# A nanobody against the phenylalanine patch of a nucleotidyltransferase

A phenylalanine lies exposed on a β-strand of this target, a nucleotidyltransferase family protein from a Verrucomicrobiota bacterium. Valine, isoleucine and leucine side chains lie nearby, with charged and polar residues around them. The binder is a 126-residue nanobody, numbered sequentially along its chain rather than by an antibody scheme. All structures here are models, and every effect on binding is a prediction drawn from them.

Target: MDLFQELGALIGKLQEAQIDYALCGGFAVAAHGIVRATEDIDLMVQEEAMGKLRAVVEPTGFWLQPEPLFFKEGKVKIYRFVKTQSGERDFVILDVLAVTPAVRAAWETRCSLKTDFGPVPVVSREGLIQLKTLRGSGQDLDDIEKLKER

Starting nanobody: EVQLVESGGGLVQAGDSLRLSCTASGRSLGDYYVAWFRQAPGKEREFVSVILRSLNISDYADSVRGRFSISADSAKNTVYLQMNSLKPEDTAVYYCAVADGSRRRLRPNEEDYDHWGQGTQVTVSS

A model of the two together, with the target as the first chain:
């Protein structure tokens, strides 16, 4: 399963359905010109859009997992979807970060960037720094440093 | 050595529900793929459902999606298969099995499963 092809197909479906979203996570970092390996697709949407998002992505094989993931004492809420092929070795995770008060600034400052898929709404450099500071992983700390260098 | 014990099978009518349990002893299931397979008489064993708790993800065979639900209870070292809206074609011996969860493959080949339970019979009459 080619992750880049999955991203392109997903973006096409979201824009066709007029879902208000923003690319975040590793692909958003790459859209800002910082090259690194990434294995998952990460988006932000408002909670109100989750039902429509699910209706768009499940027919493509991204199945919503039963329980949202909560981090930072419930301040960060992620809806996880997984896509596999029967008999395939790989799976792709789609994580959809719900816009909560803790992450609202990152949502509100999202911007349009040119990508191989055309213009795509992406969390800004400042927004990515805010989201990664909130999580604080080793990869997040490295990404923060590189984002600040511009 | 890990030991897996399935329970919860039985004889039920079409449309009924059953919940199967797979309890592990000897080792924690936390970092393993835990899957249910089933085998009807005269048929090959087939995949039913899988859970990987470390990533909180699960998947299902198309024939059971929407009717079956897999979950885990870490405190009891147990994985459950909730089977709703049962049909006669669900009649089979159900096996739980575990595979190393360090690889990025949600549906490992059957051969990748290191330990298997003895199975529990589910019979659905019409």
């Amino acid at each position: 399963m080619d992750l880049f092809q999955e991203l392109g197909a997903l973006i096409g479906k979201l824009q066709e359905a007029q879902i208000d979203y923003a690319l975040c996570g590793g692909f958003a970092v790459a859209a800002h010109g910082i090259v690194r390996a990434t294995e998952d697709i990460d988006l932000m949407v408002q909670e109100e859009a989750m039902g429509k998002l699910r209706a768009v992505v499940e027919p493509t094989g991204f199945w919503l997992q039963p329980e949202p993931l909560f981090f930072k004492e419930g301040k960060v809420k992620i809806y996880r979807f997984v896509k596999t092929q029967s008999g395939e070795r790989d799976f792709v995770i789609l994580d959809v970060l719900a816009v909560t008060p803790a992450v609202r600034a990152a949502w509100e400052t999202r911007c349009s960037l040119k990508t191989d898929f055309g213009p795509v709404p992406v969390v800004s450099r400042e927004g990515l720094i805010q989201l990664k500071t909130l999580r604080g992983s080793g990869q997040d700390l490295d990404d923060i440093e590189k984002l600040k260098e511009r | 050595e890990v030991q897996l014990v399935e329970s919860g099978g039985g004889l039920v009518q079409a449309g009924d529900s059953l919940r199967l349990s797979c309890t592990a002893s000897g080792r924690s299931l936390g970092d393993y793929y835990v899957a249910w397979f089933r085998q009807a008489p005269g048929k090959e064993r087939e995949f039913v459902s899988v859970i990987l708790r470390s990533l909180n993800i699960s998947d299902y065979a198309d024939s059971v999606r929407g009717r079956f639900s897999i979950s885990a209870d870490s405190a009891k070292n147990t994985v459950y298969l909730q089977m709703n809206s049962l049909k006669p074609e669900d009649t089979a011996v159900y096996y739980c099995a575990v595979a190393d969860g360090s690889r990025r493959r949600l549906r490992p080949n059957e051969e990748d499963y290191d330990h298997w339970g003895q199975g529990t019979q589910v019979t659905v009459s019409s």

That phenylalanine is the target's Phe91. At the start, the binder's Leu55 and Ile57 approach it from CDR2, and Arg104 and Leu106 from CDR3. Each trial modifies the best design so far, the incumbent, and is compared with it. Replacements are always in the binder.

## CDR2 beside the target's Gln65 and Leu69

The first trial puts threonine in place of Ser58, and the variant is predicted to bind far less strongly than the incumbent. The serine hydrogen-bonds to the target's Gln65 through both backbone and side chain. Threonine keeps a hydroxyl and adds only a methyl, yet the model finds no reliable placement for this variant, so no new contacts can explain the drop.

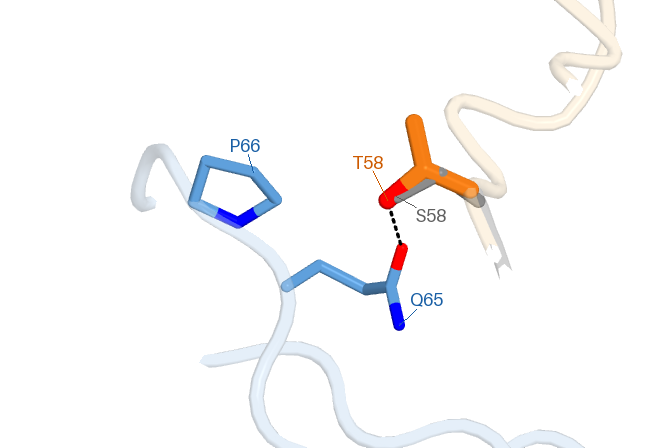
Threonine in place of Ser58 near the target's Gln65 and Pro66, with the old side chain gray, the new one orange and target residues blue. Dashes in these pictures mark polar contacts in a single prediction; some don't hold up in repeat predictions, and the text doesn't count them.

Threonine in place of Asn56, also in CDR2, appears highly detrimental to predicted binding. The asparagine rests against the target's Leu69, while the variant's docking is uncertain. A side chain that branches so close to the backbone may reach the leucine poorly.

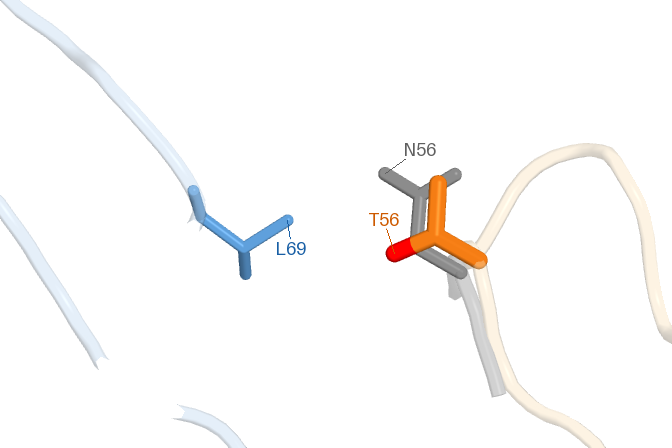
Threonine in place of Asn56 near the target's Leu69, with the variant laid onto the earlier design's pose.

Threonine in place of Ser58, combined with phenylalanine in place of Leu106, likely disfavors complex formation. The leucine, in CDR3, sits against the target's Val82, Thr84 and Phe91. Again no trustworthy complex emerges, and since the threonine does poorly alone, this says little about the phenylalanine.

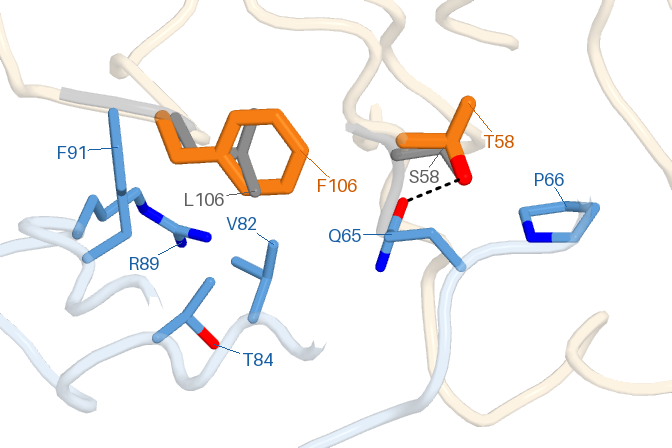
Phenylalanine in place of Leu106 and threonine in place of Ser58, with the target's Gln65, Val82, Thr84 and Phe91.

With glycine in place of Ser58, the interface is predicted to bind much worse. Glycine gives up the side chain that bonds to the target's Gln65 and makes the backbone more flexible. Either could matter, but the variant's position is too uncertain to tell. The starting design remains the incumbent.

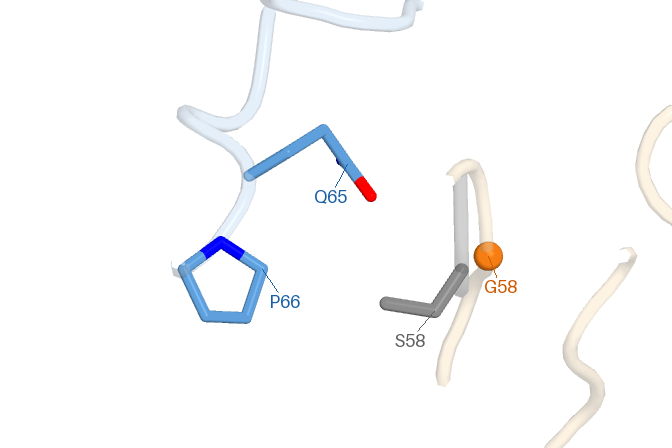
Glycine in place of Ser58 near the target's Gln65 and Pro66, with the variant laid onto the earlier design's pose.

## CDR3 along the Phe91 strand

The next trial combines glutamine in place of Tyr33, glutamate in place of Asp100 and phenylalanine in place of Leu106. The predicted consequence is strengthened binding, and all three enter the incumbent. Tyr33, in CDR1, only grazes the target's Phe91, and neither Gln33 nor either residue at 100 makes lasting contact. Phe106 keeps the leucine's contact with Phe91 and adds a main-chain hydrogen bond to the target's Arg89.

The surroundings shift too. The binder's Arg104 pairs its backbone with that of Phe91, Leu52 reaches the same residue's surface, and Asp59 forms a salt bridge with Arg89, whose unfavorable approach to the binder's Arg105 disappears. CDR3 seems to settle along the target strand, though no single replacement can take the credit.

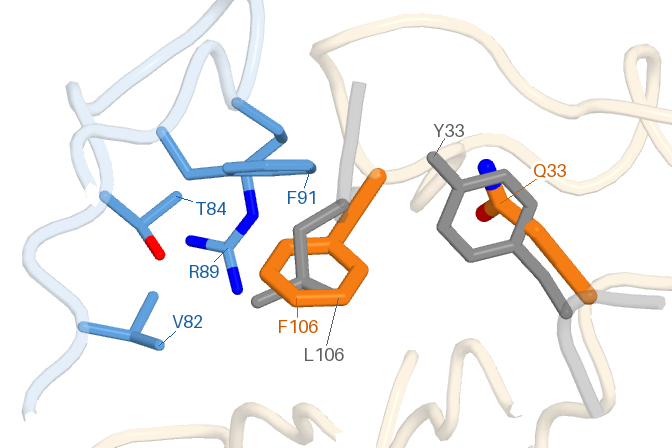
Phenylalanine in place of Leu106 and glutamine in place of Tyr33, with the target's Val82, Thr84, Arg89 and Phe91.

Threonine in place of Arg104, within CDR3, has a roughly neutral influence on predicted binding, and the incumbent stands. The arginine forms salt bridges with the target's Glu39 and Asp40 and leans on Glu39 and Phe91. Threonine retains only the main-chain bond to Phe91. That bond may matter more than the ion pairs, which on a protein surface must compete with water.

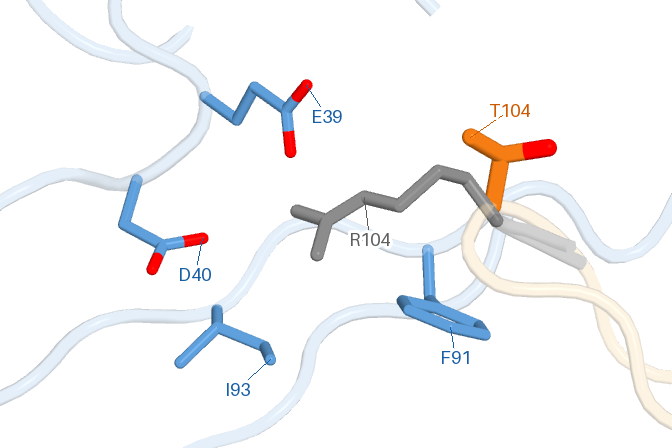
Threonine in place of Arg104, with the target's Glu39, Asp40 and Phe91.

With histidine in place of Ser58 and aspartate in place of Arg105, the variant is predicted to bind less strongly than the incumbent. His58 keeps the backbone bond to the target's Gln65 and touches Pro66, but loses the side-chain bond. Arg105 forms a salt bridge with the target's Asp90, whereas Asp105 merely brushes Arg89 and Phe91. The binder also loses Arg104's main-chain pairing, and Asp112 takes over from Asp59 as Arg89's salt-bridge partner. Reversing the charge beside Asp90 is a plausible cause, but the histidine may contribute.

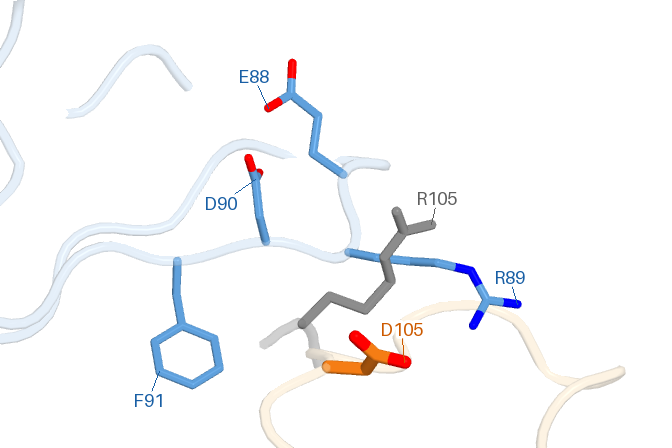
Aspartate in place of Arg105, with the target's Glu88, Arg89, Asp90 and Phe91.

Valine in place of Pro108, together with serine in place of Asp114, appears beneficial to predicted binding, and both join the incumbent. Valine lies against the target's Arg89, as the proline does, and position 114 stays clear of the target. The only new encounter is an unfavorable one, between the binder's Arg65 and Arg89, so the contacts do not explain the gain.

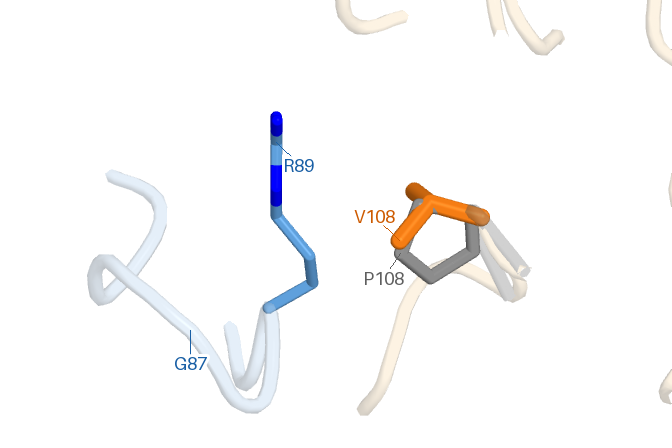
Valine in place of Pro108, with the target's Gly87 and Arg89.

## CDR1 and the flanks of CDR3

Phenylalanine in place of Gln33 likely disfavors complex formation, so glutamine stays. Neither side chain holds a contact with the target. However, the binder's Leu52 loses its contact with the target's Phe91, while Phe106 gains one with Thr84. An aromatic ring at 33 may disturb neighboring loops, which would fit Leu52 reaching Phe91 in the trial that removes Tyr33.

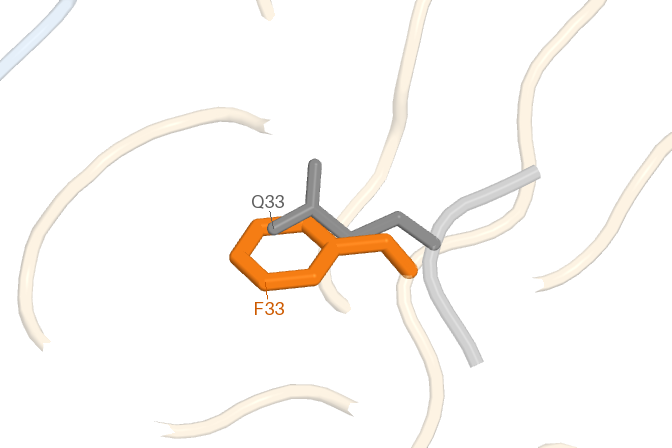
Phenylalanine in place of Gln33, with no target residue close enough to be drawn.

With threonine in place of Ser102 and valine in place of Glu110, the modeled interface binds about as well as before, and neither is kept. Ser102 only skims the target's Phe91, and Thr102, Glu110 and Val110 make no persistent contact, so there seems little to gain or lose.

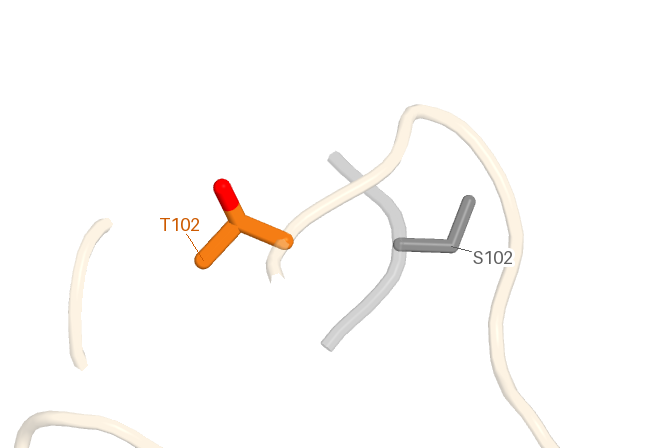
Threonine in place of Ser102, with no target residue close enough to be drawn.

## Leu69 and the nonpolar face of the target

The predicted consequence of arginine in place of Asn56 is strengthened binding, and this variant becomes the incumbent. By now the asparagine makes only glancing contact with the target's Gln65 and Leu69, whereas arginine lies against Leu69. Its long aliphatic stem probably offers the leucine a nonpolar surface while leaving the charged tip in solvent.

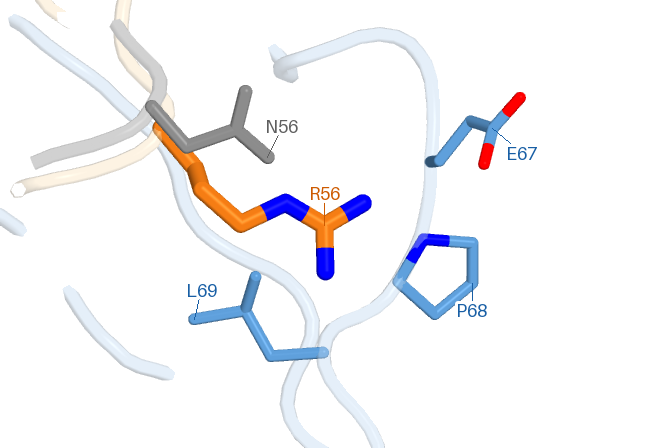
Arginine in place of Asn56, with the target's Glu67, Pro68 and Leu69.

Lysine in place of Arg56, tyrosine in place of Arg104 and leucine in place of Phe106 together strongly disfavor binding in the prediction. Lysine still meets the target's Leu69. Leu106 keeps the main-chain bond to Arg89 and the contact with Phe91, trading Val82 for Thr84. Tyr104 changes most, losing the salt bridges to Glu39 and Asp40 and the backbone pairing with Phe91, while the binder's Arg105 loses packing against the target's Glu88 and Asp90. Since threonine at 104 preserves that pairing and is tolerated, its loss is a reasonable suspect, though the replacements cannot be separated.

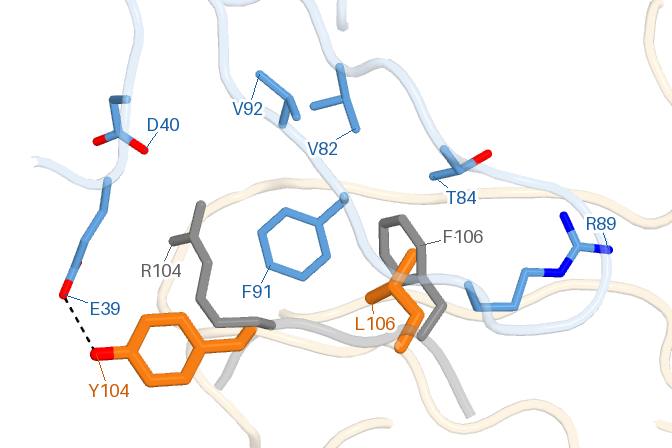
Tyrosine in place of Arg104 and leucine in place of Phe106, with the target's Glu39, Asp40, Val82, Arg89 and Phe91.

With leucine in place of Ile57 and tyrosine in place of Phe106, the variant is expected to bind less strongly than the incumbent. Ile57 nestles among the target's Gln65, Arg80, Val82 and Phe91, and leucine misses Arg80. Tyr106 keeps its main-chain bond but rests on Arg89 and Phe91, leaving Val82. Although the binder gains contacts elsewhere, Ser58 and Asp59 lose their hydrogen bonds to the target's Gln65 and Thr84. These modest changes of shape and polarity may together unseat CDR2.

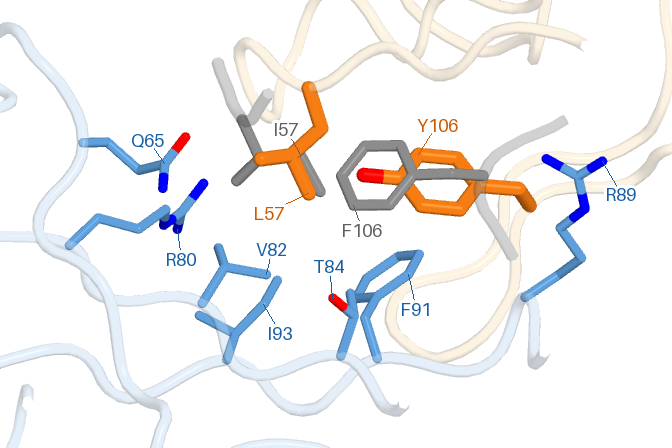
Leucine in place of Ile57 and tyrosine in place of Phe106, with the target's Gln65, Arg80, Val82, Arg89 and Phe91.

## CDR2 and the polar rim

Tyrosine in place of Arg56, threonine in place of Ser58 and tyrosine in place of Asp59 jointly appear detrimental to predicted binding. Tyr56 leaves the target's Leu69 and scarcely reaches Gln65, to which Thr58 keeps only the backbone bond. Asp59 hydrogen-bonds to the target's Thr84 and forms a salt bridge with Arg89. Tyr59 touches both and hydrogen-bonds to Arg89, but cannot offset its charge. Any of these losses could contribute.

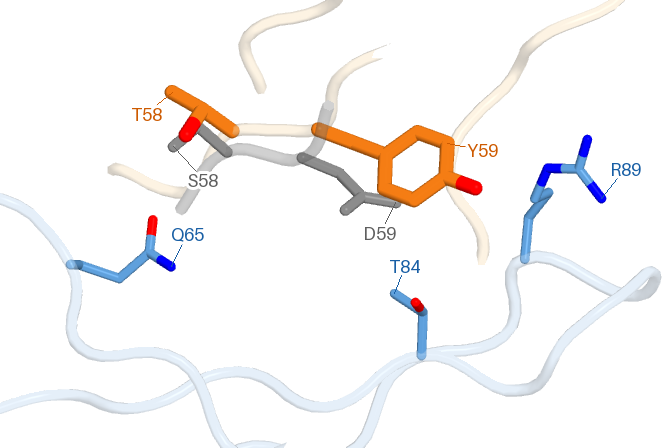
Tyrosine in place of Asp59 and threonine in place of Ser58, with the target's Gln65, Thr84 and Arg89.

Glutamine in place of Arg53, with asparagine in place of Gly101 in CDR3, likely favors complex formation, and both pass into the incumbent. Neither position contacts the target consistently, before or after. The binder's Arg104 even loses its salt bridge to the target's Glu39, and Arg105 its contact with Arg89. The contacts leave this gain unexplained.

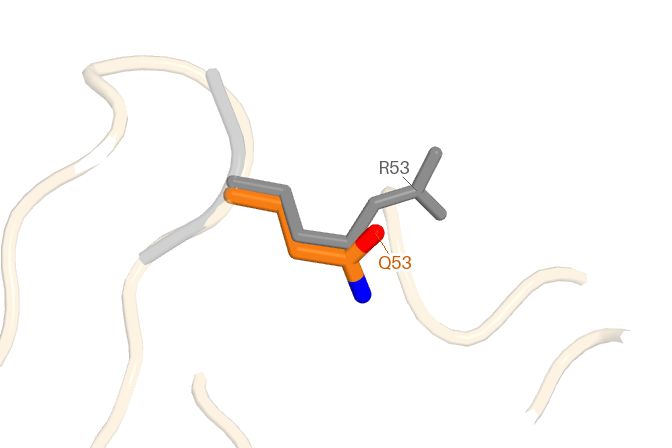
Glutamine in place of Arg53, with no target residue close enough to be drawn.

With asparagine in place of Ile57, glutamate in place of Asp59 and valine in place of Arg104, the interface is predicted to bind far worse. The original residues span the site from the target's Gln65 through Val82, Arg89 and Phe91 to Asp40, and the variant finds no dependable binding position. A polar amide on the nonpolar patch seems a likely liability, but it is not tested alone.

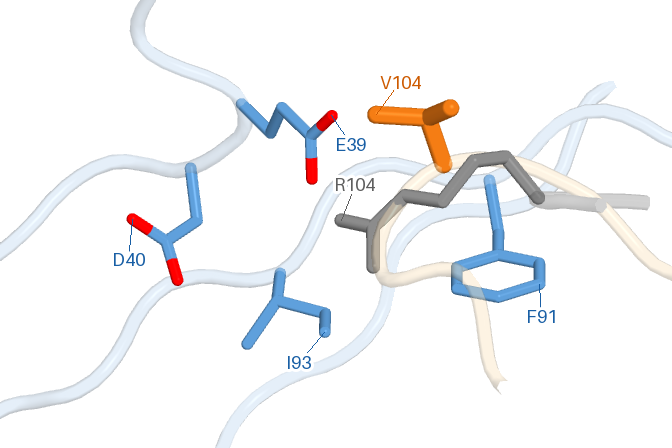
Valine in place of Arg104, with the target's Glu39, Asp40 and Phe91.

The predicted consequence of valine in place of Ser58 is preserved binding, and the incumbent keeps its serine. Valine retains the backbone bond to the target's Gln65 and exchanges the side-chain bond for contact with Pro66. The binder's Arg104 also shifts, regaining its salt bridge to Glu39 but losing packing against Phe91. So neither losing the hydroxyl nor adding a branch is necessarily harmful at 58. The early threonine and glycine results may reflect a more fragile starting interface.

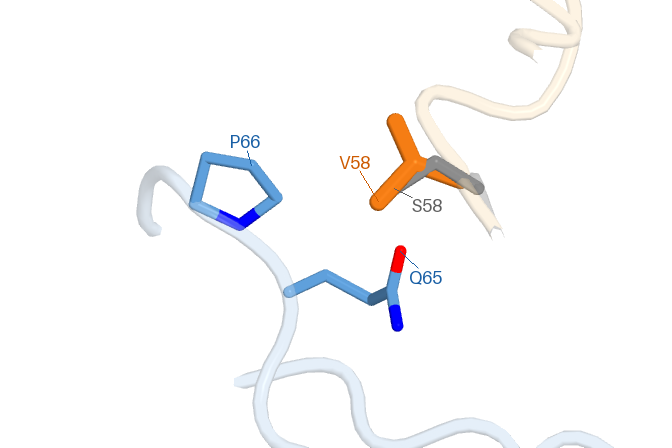
Valine in place of Ser58, with the target's Gln65 and Pro66.

Tyrosine in place of Asp59, this time alone, disfavors binding in the model and is not kept. The ring still touches the target's Thr84, but the hydrogen bond to it and the salt bridge with Arg89 are gone. Relief of the repulsion between the binder's Arg65 and Arg89 apparently does not compensate, suggesting that a carboxylate suits this spot.

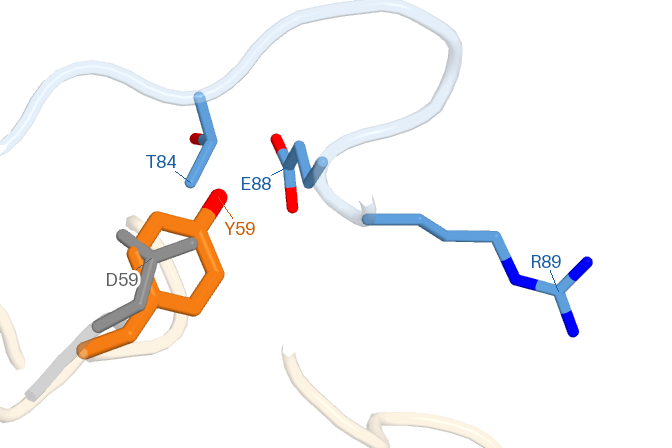
Tyrosine in place of Asp59, with the target's Thr84, Glu88 and Arg89.

## The assembled interface

The best design overall carries Gln33, Gln53, Arg56, Glu100, Asn101, Phe106, Val108 and Ser114. It is predicted to bind far better than the starting nanobody, with a confidently modeled interface.

Final nanobody: EVQLVESGGGLVQAGDSLRLSCTASGRSLGDYQVAWFRQAPGKEREFVSVILQSLRISDYADSVRGRFSISADSAKNTVYLQMNSLKPEDTAVYYCAVAENSRRRFRVNEEDYSHWGQGTQVTVSS

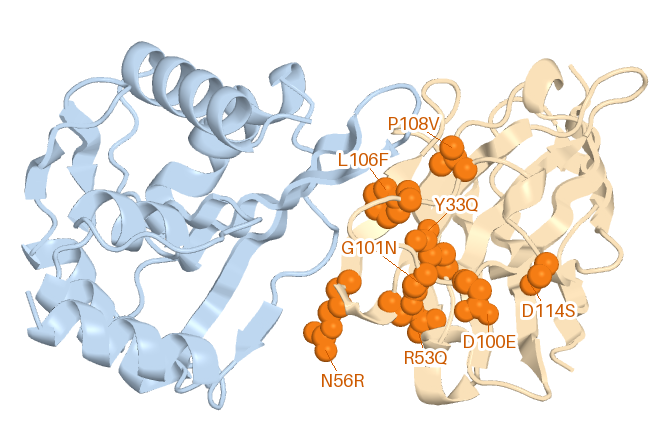
The whole final complex, with the target pale blue, the binder pale orange and side chains that differ from the start as orange spheres.

The predictions favor a nonpolar cluster around the target's Phe91 and Val82, supplied by the binder's Leu52, Leu55, Ile57 and Phe106. They also favor CDR3 running along the target strand, with main-chain bonds from position 104 to Phe91 and from 106 to Arg89. Arginine and threonine both serve at 104.

At the rim, the models prefer a long arginine at 56 against the target's Leu69, and aspartate at 59 for Thr84 and Arg89. Position 58 bonds through its backbone to Gln65 and, in the improved design, accepts serine or valine. The binder's Arg105 complements the target's Glu88 and Asp90, though its contribution is never isolated.

The single replacements argue against phenylalanine at 33, tyrosine at 59 and, at least in the starting design, threonine at 56 and threonine or glycine at 58. With less certainty, because they come only in combinations, the predictions also discourage asparagine or leucine at 57, aspartate at 105, and tyrosine at 104 or 106.